# Mutating a helical minibinder against a recombinase catalytic domain

A methionine on a target helix, flanked by alanines and other hydrophobic residues, sat in the middle of the modelled binding site. The target was a bacterial resolvase/invertase-type recombinase catalytic domain-containing protein, and the binder was a 92-residue minibinder. Every structure and binding effect described here was computed, not measured.

Target sequence: MLVGYSRTALVQPEEDGDLEFEALKNYGCHEENIYQEQTASSDERYQLHMALNCLRKDDKFIVNKLSSLGYQPEDFEKVFQHIEKKSSYLVILDIAGQELDSSNKHGQSMLVSLKAMAGINFEFLREKKLEEIRLKRDKLA

Starting binder: MDERERESERKIARAFAQERFEEVRERIGEIIERRRIDRERAERLYDRLADRYEEFFLEQAEENKFSPKDLELLLELLLENVIFGLFLLLEL

This is the structural model for those sequences.
């Protein structure tokens, strides 16, 4: 089964959502299996959760672009964990002008690299927080 | 032989990645000026991030699991993610 998900920011024009919805249909998603929402970045994403929960083994979760999964790396990782838990696949219709489909070896290899990439920024954030703690300790000494 | 060829390909991949990260560095410089961010701090953070991302890119290239086209795609994704990472570290 093909489960489509589309999310646009509140400041985006309605046309962006219509274009994403049409792209999901053109890929092969039935309209009743397209979950669509328009939210602020801080808002809870109810349609995302509903779409992920309806996934079954060998289903494909289809999004238009990487940012549809979230803006924070931990949001990205949560979505990957749900897809893995359901033994399903991720398809990104447009990632740097190309389609990524994790159901094949090529797409799976890229997805593994993208997951590893997502952790790099947190390596630096962790180092920054540890340095802040060290500086506070030195100031008090 | 094969070792010399691999070494030449690694040099080409490194040079290509470094050129792309330098292009992004220049674009970030414009944002730094407009946002009145401490330039020295931002460039130092960027250079550290870019070095780490270049290392990651070269590791992926050495595993020989990607076509040249896929390595270009991966590099584009890394370039976008390094920008996000810099803004995250600068709290923008």
């Amino acid at each position: 089964m093909l489960v489509g998900y589309s999310r646009t920011a509140l400041v985006q024009p309605e046309e962006d959502g219509d274009l994403e919805f049409e792209a999901l249909k053109n890929y092969g998603c039935h309209e009743e299996n397209i979950y669509q929402e328009q939210t602020a970045s801080s808002d809870e994403r109810y349609q995302l959760h509903m779409a992920l929960n309806c996934l079954r083994k060998d289903d494909k979760f289809i999004v238009n672009k990487l940012s549809s999964l979230g803006y924070q790396p931990e949001d990205f990782e949560k979505v990957f964990q749900h897809i893995e838990k359901k033994s399903s696949y991720l398809v990104i219709l447009d990632i740097a002008g190309q389609e990524l489909d994790s159901s094949n070896k090529h797409g799976q290899s890229m997805l593994v690299s993208l997951k590893a990439m997502a952790g790099i920024n947190f390596e630096f954030l962790r180092e920054k927080k540890l340095e802040e703690i060290r500086l506070k300790r030195d100031k008090l000494a | 032989m094969d070792e010399r060829e691999r070494e030449s390909e690694r040099k080409i991949a490194r040079a290509f990645a470094q050129e792309r990260f330098e292009e992004v560095r220049e674009r970030i410089g414009e944002i730094i000026e407009r946002r009145r961010i401490d330039r020295e701090r931002a460039e130092r953070l960027y250079d550290r991030l870019a070095d780490r991302y270049e290392e990651f890119f070269l590791e992926q290239a050495e595993e020989n699991k990607f076509s040249p086209k896929d390595l270009e795609l991966l590099l584009e994704l890394l370039l976008e993610n390094v920008i996000f990472g810099l803004f995250l570290l600068l709290e923008l």

The binder's second and third helices lay against the target helix that carried this methionine, M117. Mutations are named by binder position. Each mutant was built on and compared with the template, the best design up to that point.

## 1. Y53V + F66L

With Y53V + F66L, binding would probably have been severely compromised. Binder Y53 had packed against target I120 and hydrogen-bonded to N121, while binder F66 had covered target S109 and M110. Both replacements were smaller, and valine could not make that hydrogen bond. The mutant had no reliable docking, and the two effects could not be separated.

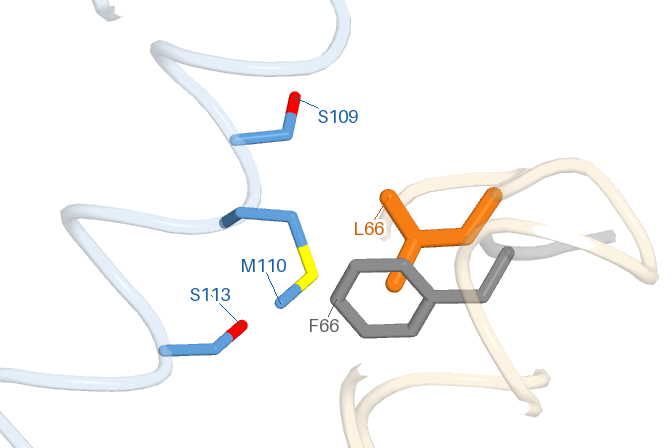
F66L beside target S109, M110 and S113, with the old side chain gray, the new one orange and target residues blue. In every panel, a dashed line is a polar contact in that particular model; the text goes by what most predictions agree on, which may be fewer bonds.

## 2. Y53L + G85N

Basically, Y53L + G85N pushed predicted binding far downward. Leucine lacked the tyrosine's ring and hydroxyl, and asparagine added bulk where binder G85 had only grazed target N121. Either could have disturbed the fit around N121, but the complex was too uncertain to tell.

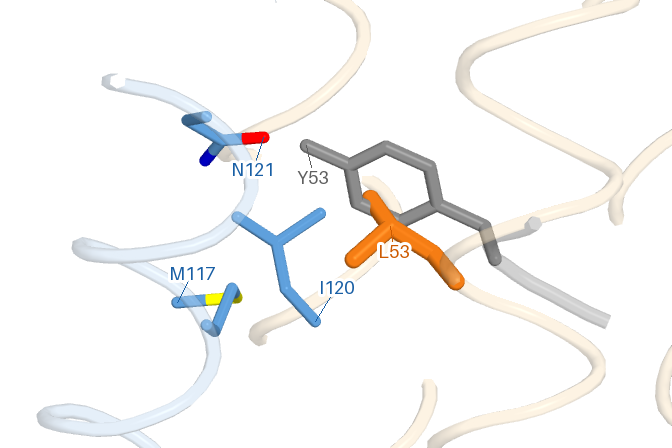
Y53L with target M117, I120 and N121.

## 3. F84A

After F84A, the predicted affinity was about the same. The phenylalanine had rested on target Y71, whereas alanine only brushed Y71 and N121. Binder L77 picked up target M110. The ring apparently contributed little in this design, and the template was retained.

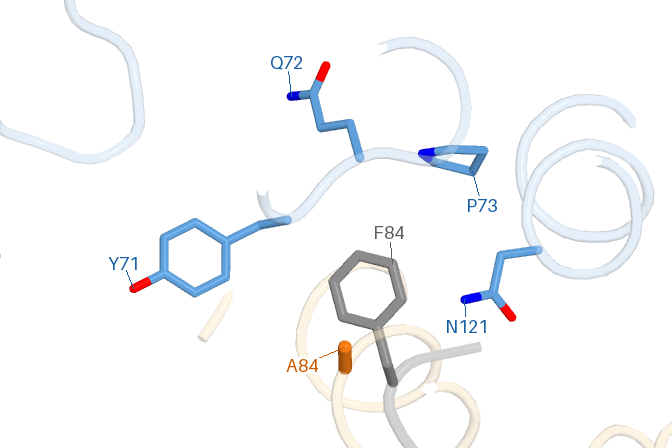
F84A with target Y71, Q72, P73 and N121.

## 4. V24N + N81F

Given V24N + N81F, binding would probably have been greatly improved. Binder N81 had touched target M117 and made a backbone hydrogen bond with N121. Phenylalanine kept both and reached into a hydrophobic pocket of target L66, F76, L114 and A118. Binder Y53 also gained a hydrogen bond to the target M117 backbone, and binder L77 and E80 met target M110 and L66, respectively.

Position 24 had no lasting target contact in either form. Filling the pocket was therefore the likely explanation, although N81F was not tested alone. This mutant became the template.

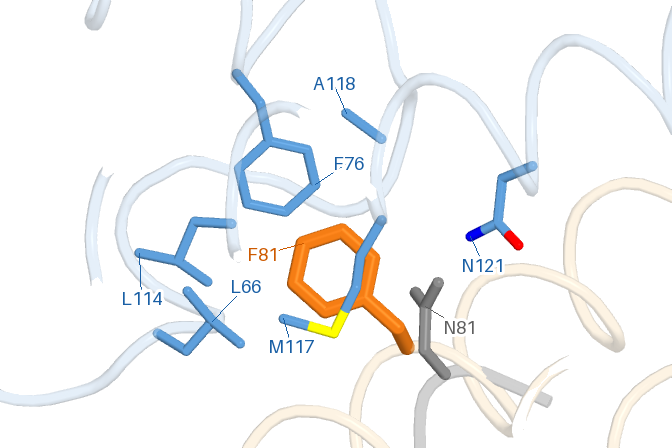
N81F among target L66, F76, L114, M117, A118 and N121.

## 5. E76L

Basically, E76L moved predicted binding nowhere. Leucine lay against target A96 just as glutamate had, and binder L92 lost a backbone hydrogen bond with target Y71. Extra hydrophobicity found no new partner at this edge of the site, and the mutation was not kept.

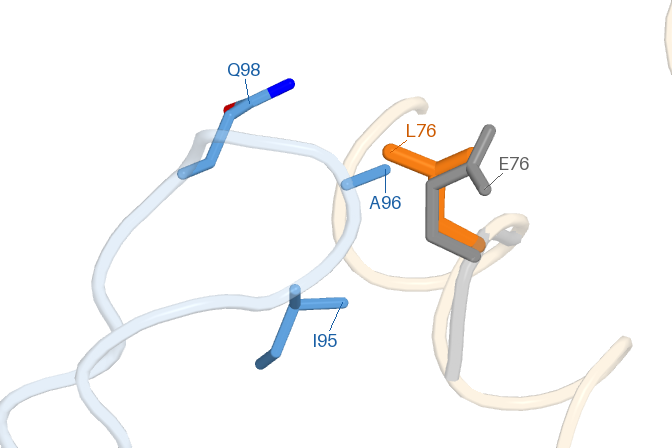
E76L beside target I95, A96 and Q98.

## 6. R52N + L77Y + L78S + F87W

After R52N + L77Y + L78S + F87W, the computed affinity was lower. Binder N52 still touched target F124 but lacked the arginine's packing on I120 and salt bridge to E123. Binder Y77 gave up target L66 and L114 for A96, L100 and M117. Binder S78 had little hold on target M117, and binder W87 left target Y71.

The hydrogen bond from binder Q60 to target S113 also disappeared. Several of these losses could have contributed, and the template stayed.

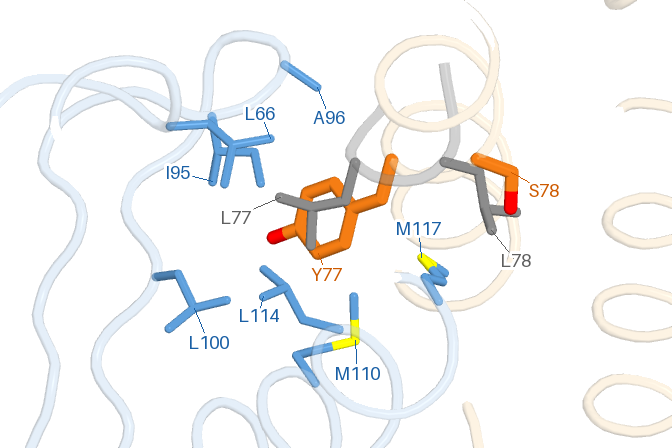
L77Y and L78S with target L66, I95, A96, L100, M110, L114 and M117.

## 7. F81W

Had F81W been adopted, binding would probably have been badly compromised. Tryptophan still touched target L66, F76, M117 and A118, but lost L114 and the backbone hydrogen bond with N121. Binder Y53 also lost its bond to the target M117 backbone. The larger ring seemed too bulky to sit as phenylalanine had.

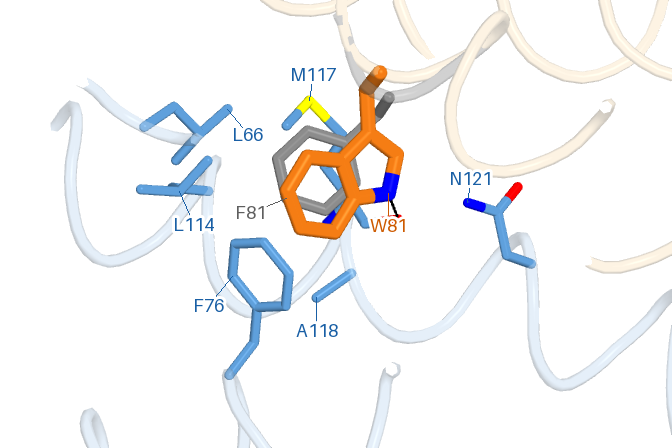
F81W among target L66, F76, L114, M117, A118 and N121.

## 8. L77E

Basically, L77E drove predicted binding steeply downward. The leucine had nestled among target L66, I95, M110 and L114, and the mutant yielded no trustworthy complex. A carboxylate there would have had to shed water without a compensating charge, a plausible reason for the loss.

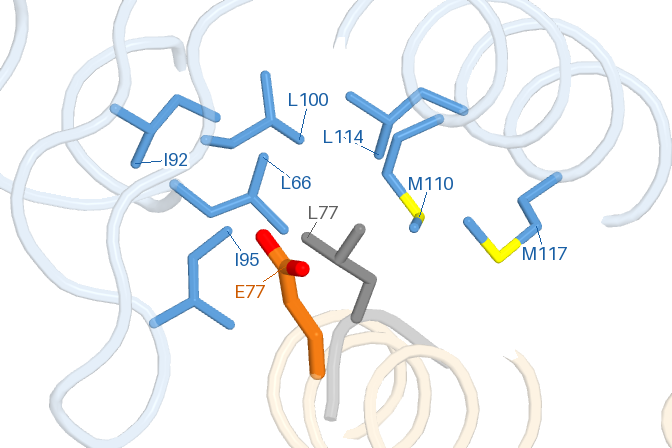
L77E laid onto the earlier design's pose, with target L66, I92, I95, L100, M110, L114 and M117.

## 9. L73M

After L73M, the predicted affinity was higher. Methionine touched the same target residues as leucine, I95, Q98 and M110, while binder L92 lost its backbone hydrogen bond with target Y71. The contacts did not explain the gain, though a flexible, unbranched chain may have fitted more snugly. This mutant became the template.

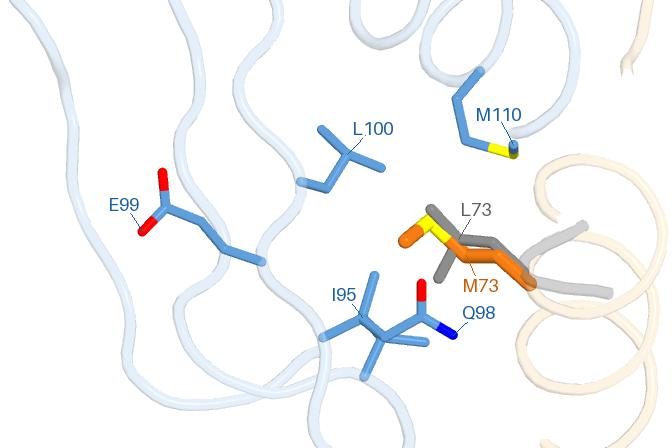
L73M with target I95, Q98, E99, L100 and M110.

## 10. Q60N + F87D

With Q60N + F87D in place, binding would probably have been seriously compromised. Binder Q60 had hydrogen-bonded to target S113, which the shorter asparagine might not have reached. Binder F87 had no persistent target contact in this template, but aspartate could have destabilized its helix. No dependable complex emerged to distinguish these possibilities.

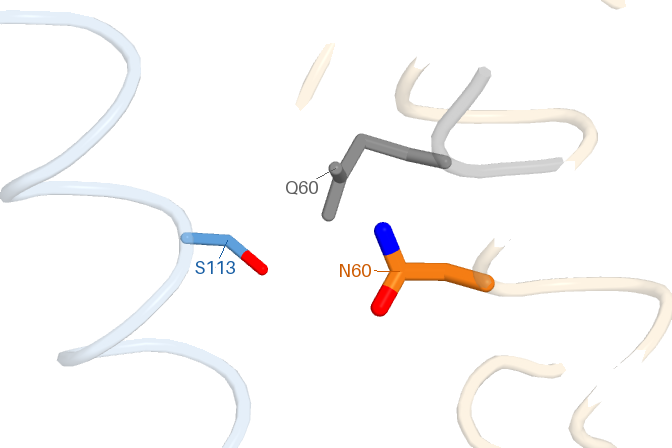
Q60N beside target S113.

## 11. R48Y + F87A

Basically, R48Y + F87A sent predicted binding sharply downward. Binder R48 had lain on target F124, and tyrosine replaced its flexible, charged chain with a rigid ring. F87A removed a ring that had no regular target partner. The mutant could not be placed with confidence, and the old contacts left the size of the loss unexplained.

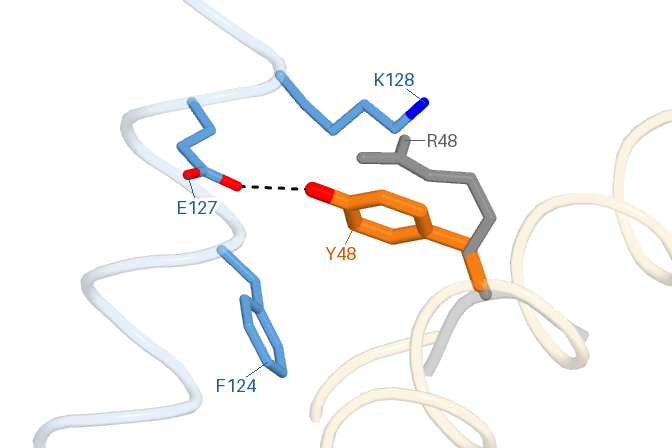
R48Y with target F124, E127 and K128.

## 12. G29E + Q60H + F84K + E91N

After G29E + Q60H + F84K + E91N, the modelled affinity was much lower. Binder F84 had by then spread over target L66, S67, Y71 and F76, whereas lysine only skimmed Y71, F76 and N121. Binder N91 replaced a salt bridge to target K128 with a hydrogen bond, binder H60 kept the bond to target S113, and position 29 stayed out of the interface.

Charge beside the hydrophobic pocket was a plausible cost, even though alanine at 84 had been tolerated in the starting design. It was not isolated from the other mutations.

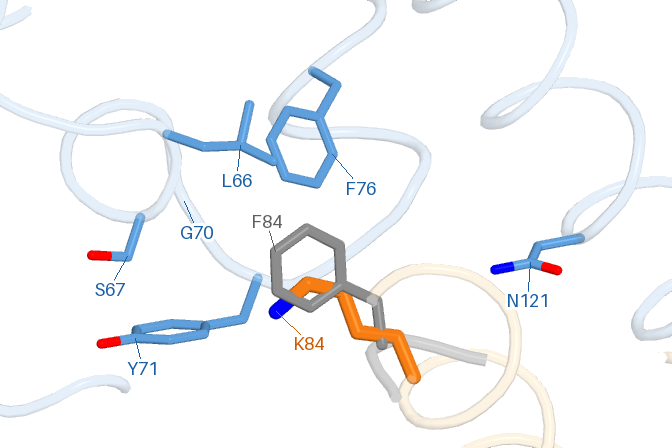
F84K with target L66, S67, G70, Y71, F76 and N121.

## 13. R48Y + R52K + Q60T + G85K

Under R48Y + R52K + Q60T + G85K, binding would probably have been heavily compromised. The mutations altered both binder arginines on target F124, shortened the partner of target S113 and put a long, charged chain near target N121. With no credible docking for the mutant, none could be singled out.

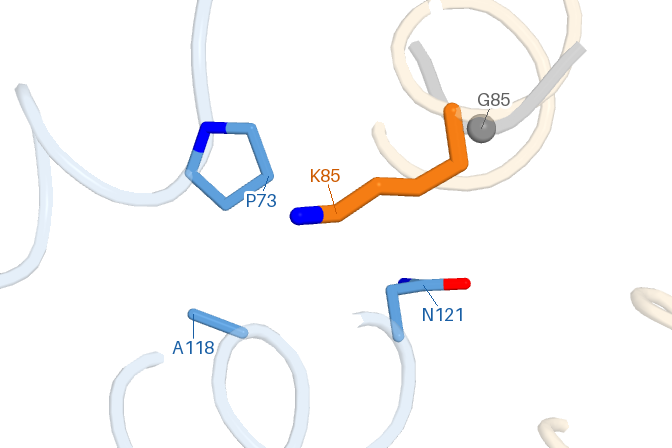
G85K with target P73, A118 and N121.

## 14. Y53H

Basically, Y53H pushed predicted binding a long way down. Histidine kept the packing on target I120 and the hydrogen bond to N121, but lost both the packing on M117 and the bond to its backbone. Binder L77 also slipped off target M110. The smaller ring apparently could not span the same distance as tyrosine.

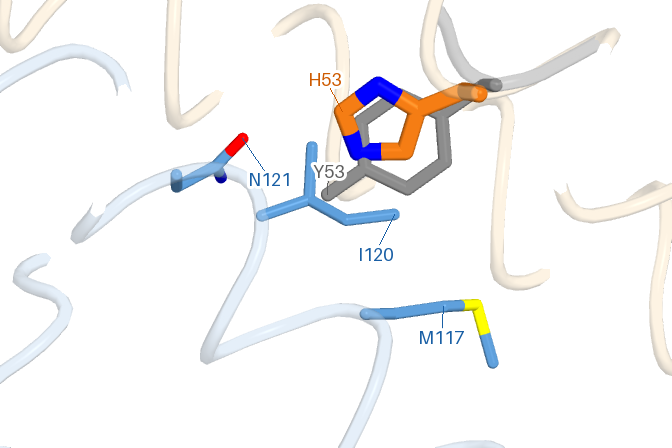
Y53H with target M117, I120 and N121.

## 15. Y53Q

After Y53Q, the expected affinity was far lower. Glutamine retained only the hydrogen bond to target N121, and binder L77 again lost target M110. That bond alone was evidently insufficient. The position seemed to need a ring and a distant hydroxyl together, which also fitted the earlier valine and leucine mutants.

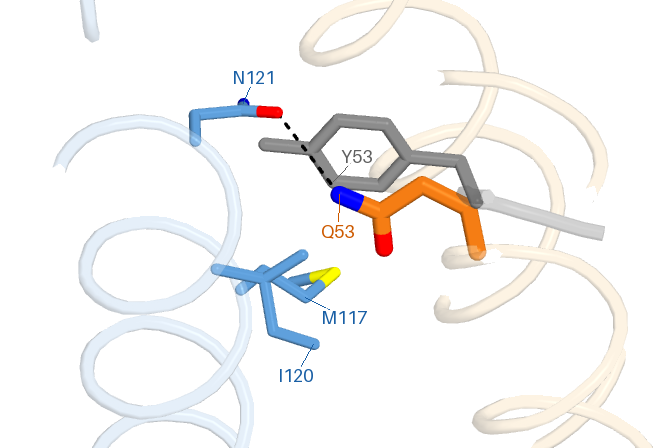
Y53Q with target M117, I120 and N121.

## 16. L49I

With L49I, binding would probably have been almost untouched. Isoleucine lay against target F124 as leucine had, suggesting that either aliphatic shape suited this aromatic surface. The template kept its leucine.

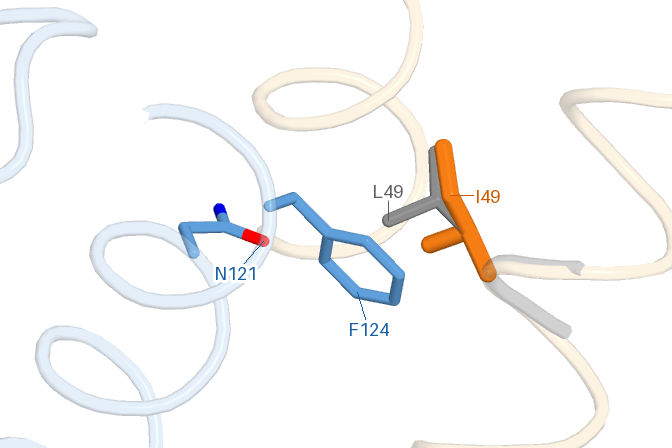
L49I beside target N121 and F124.

## 17. R27Q + E76S

Basically, R27Q + E76S left predicted binding where it was. Position 27 had no sustained target contact with either residue. Binder S76 only grazed target I95 and A96, where glutamate had packed on A96, and binder E91 gained packing on target K128. Position 76 again looked permissive, and neither mutation was carried forward.

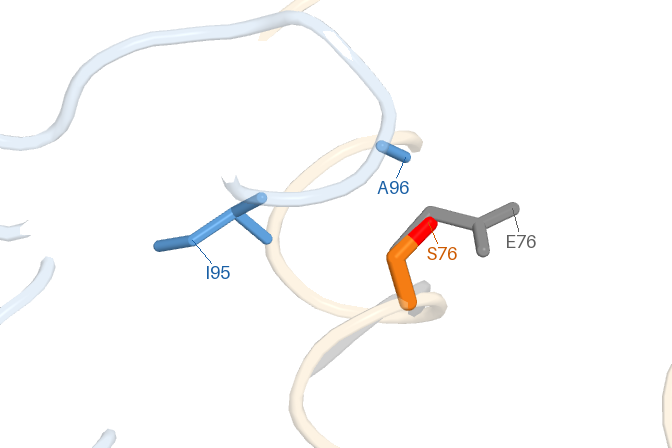
E76S beside target I95 and A96.

## 18. L74V + F81W

After L74V + F81W, the computed affinity was much lower. Binder V74 still touched target M110. Binder W81 kept the backbone bond with target N121 this time, but left L66 and L114 and shifted toward P73. Binder E80 and F84 also lost target L66. The loss matched that of F81W alone in kind, again suggesting an oversized ring.

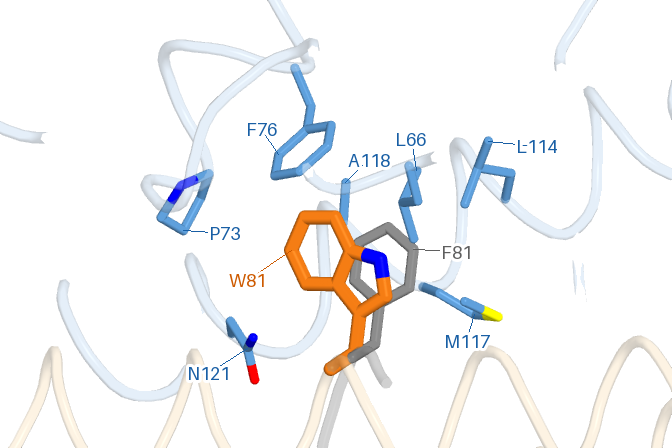
F81W with target L66, P73, F76, L114, M117, A118 and N121.

## 19. R48K + D70E + L78A + L88G

With R48K + D70E + L78A + L88G, binding would probably have been improved. Binder E70 kept the aspartate's hydrogen bond to target H106 and added packing on H106 and M110. Binder A78 sat against target M117, which leucine had only brushed in the template. Binder Y53 gained a hydrogen bond to the target N121 backbone.

In exchange, binder K48 loosened from target F124, and binder G88 gave up packing on target P73 and L125. Binder E91 lost both its salt bridge to target K128 and its proximity to the like-charged E132. Smaller side chains may have let the helices settle closer, but no mutation could be credited individually. This mutant became the template.

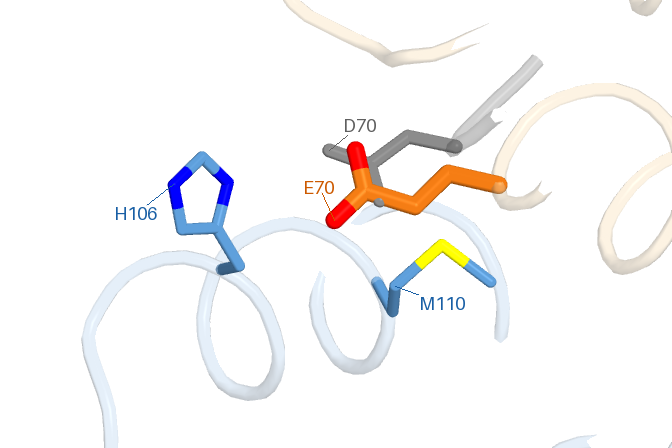
D70E with target H106 and M110.

## The resulting design

Mutant 19 was the best design overall, with a confidently modelled interface and much stronger predicted binding than the start. It carried V24N + R48K + D70E + L73M + L78A + N81F + L88G.

Final binder: MDERERESERKIARAFAQERFEENRERIGEIIERRRIDRERAERLYDKLADRYEEFFLEQAEENKFSPKELEMLLELALEFVIFGLFGLLEL

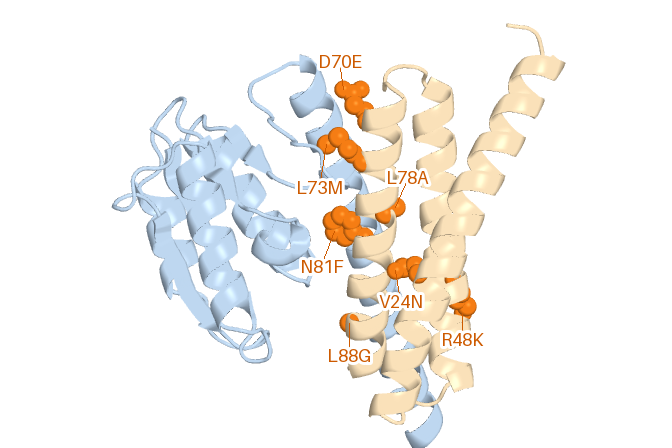
The whole final complex, with the target pale blue, the binder pale orange and side chains that differ from the start as orange spheres.

## What this target wants from a binder

The predictions favored a closely fitted hydrophobic core around target M117. They preferred phenylalanine at binder position 81, in the pocket of target L66, F76, L114 and A118, and tyrosine at 53, packing on and hydrogen-bonding to target M117 and N121. Leucine at 77 and methionine at 73 suited the patch around target I95.

Binder F56, F66 and F84 supplied further aromatic cover, while binder Q60 and E70 hydrogen-bonded to target S113 and H106. Support for these was weaker, since F56 was never varied, F84A was neutral early on, and the others changed only in combinations. Positions 49 and 76 tolerated the replacements tried, and small residues at 78 and 88 were compatible with the best design.

The predictions argued against tryptophan at 81, a smaller replacement for Y53 and a negative charge at 77. More tentatively, they disfavored lysine at 84, tyrosine at 48 and anything larger than glycine at 85.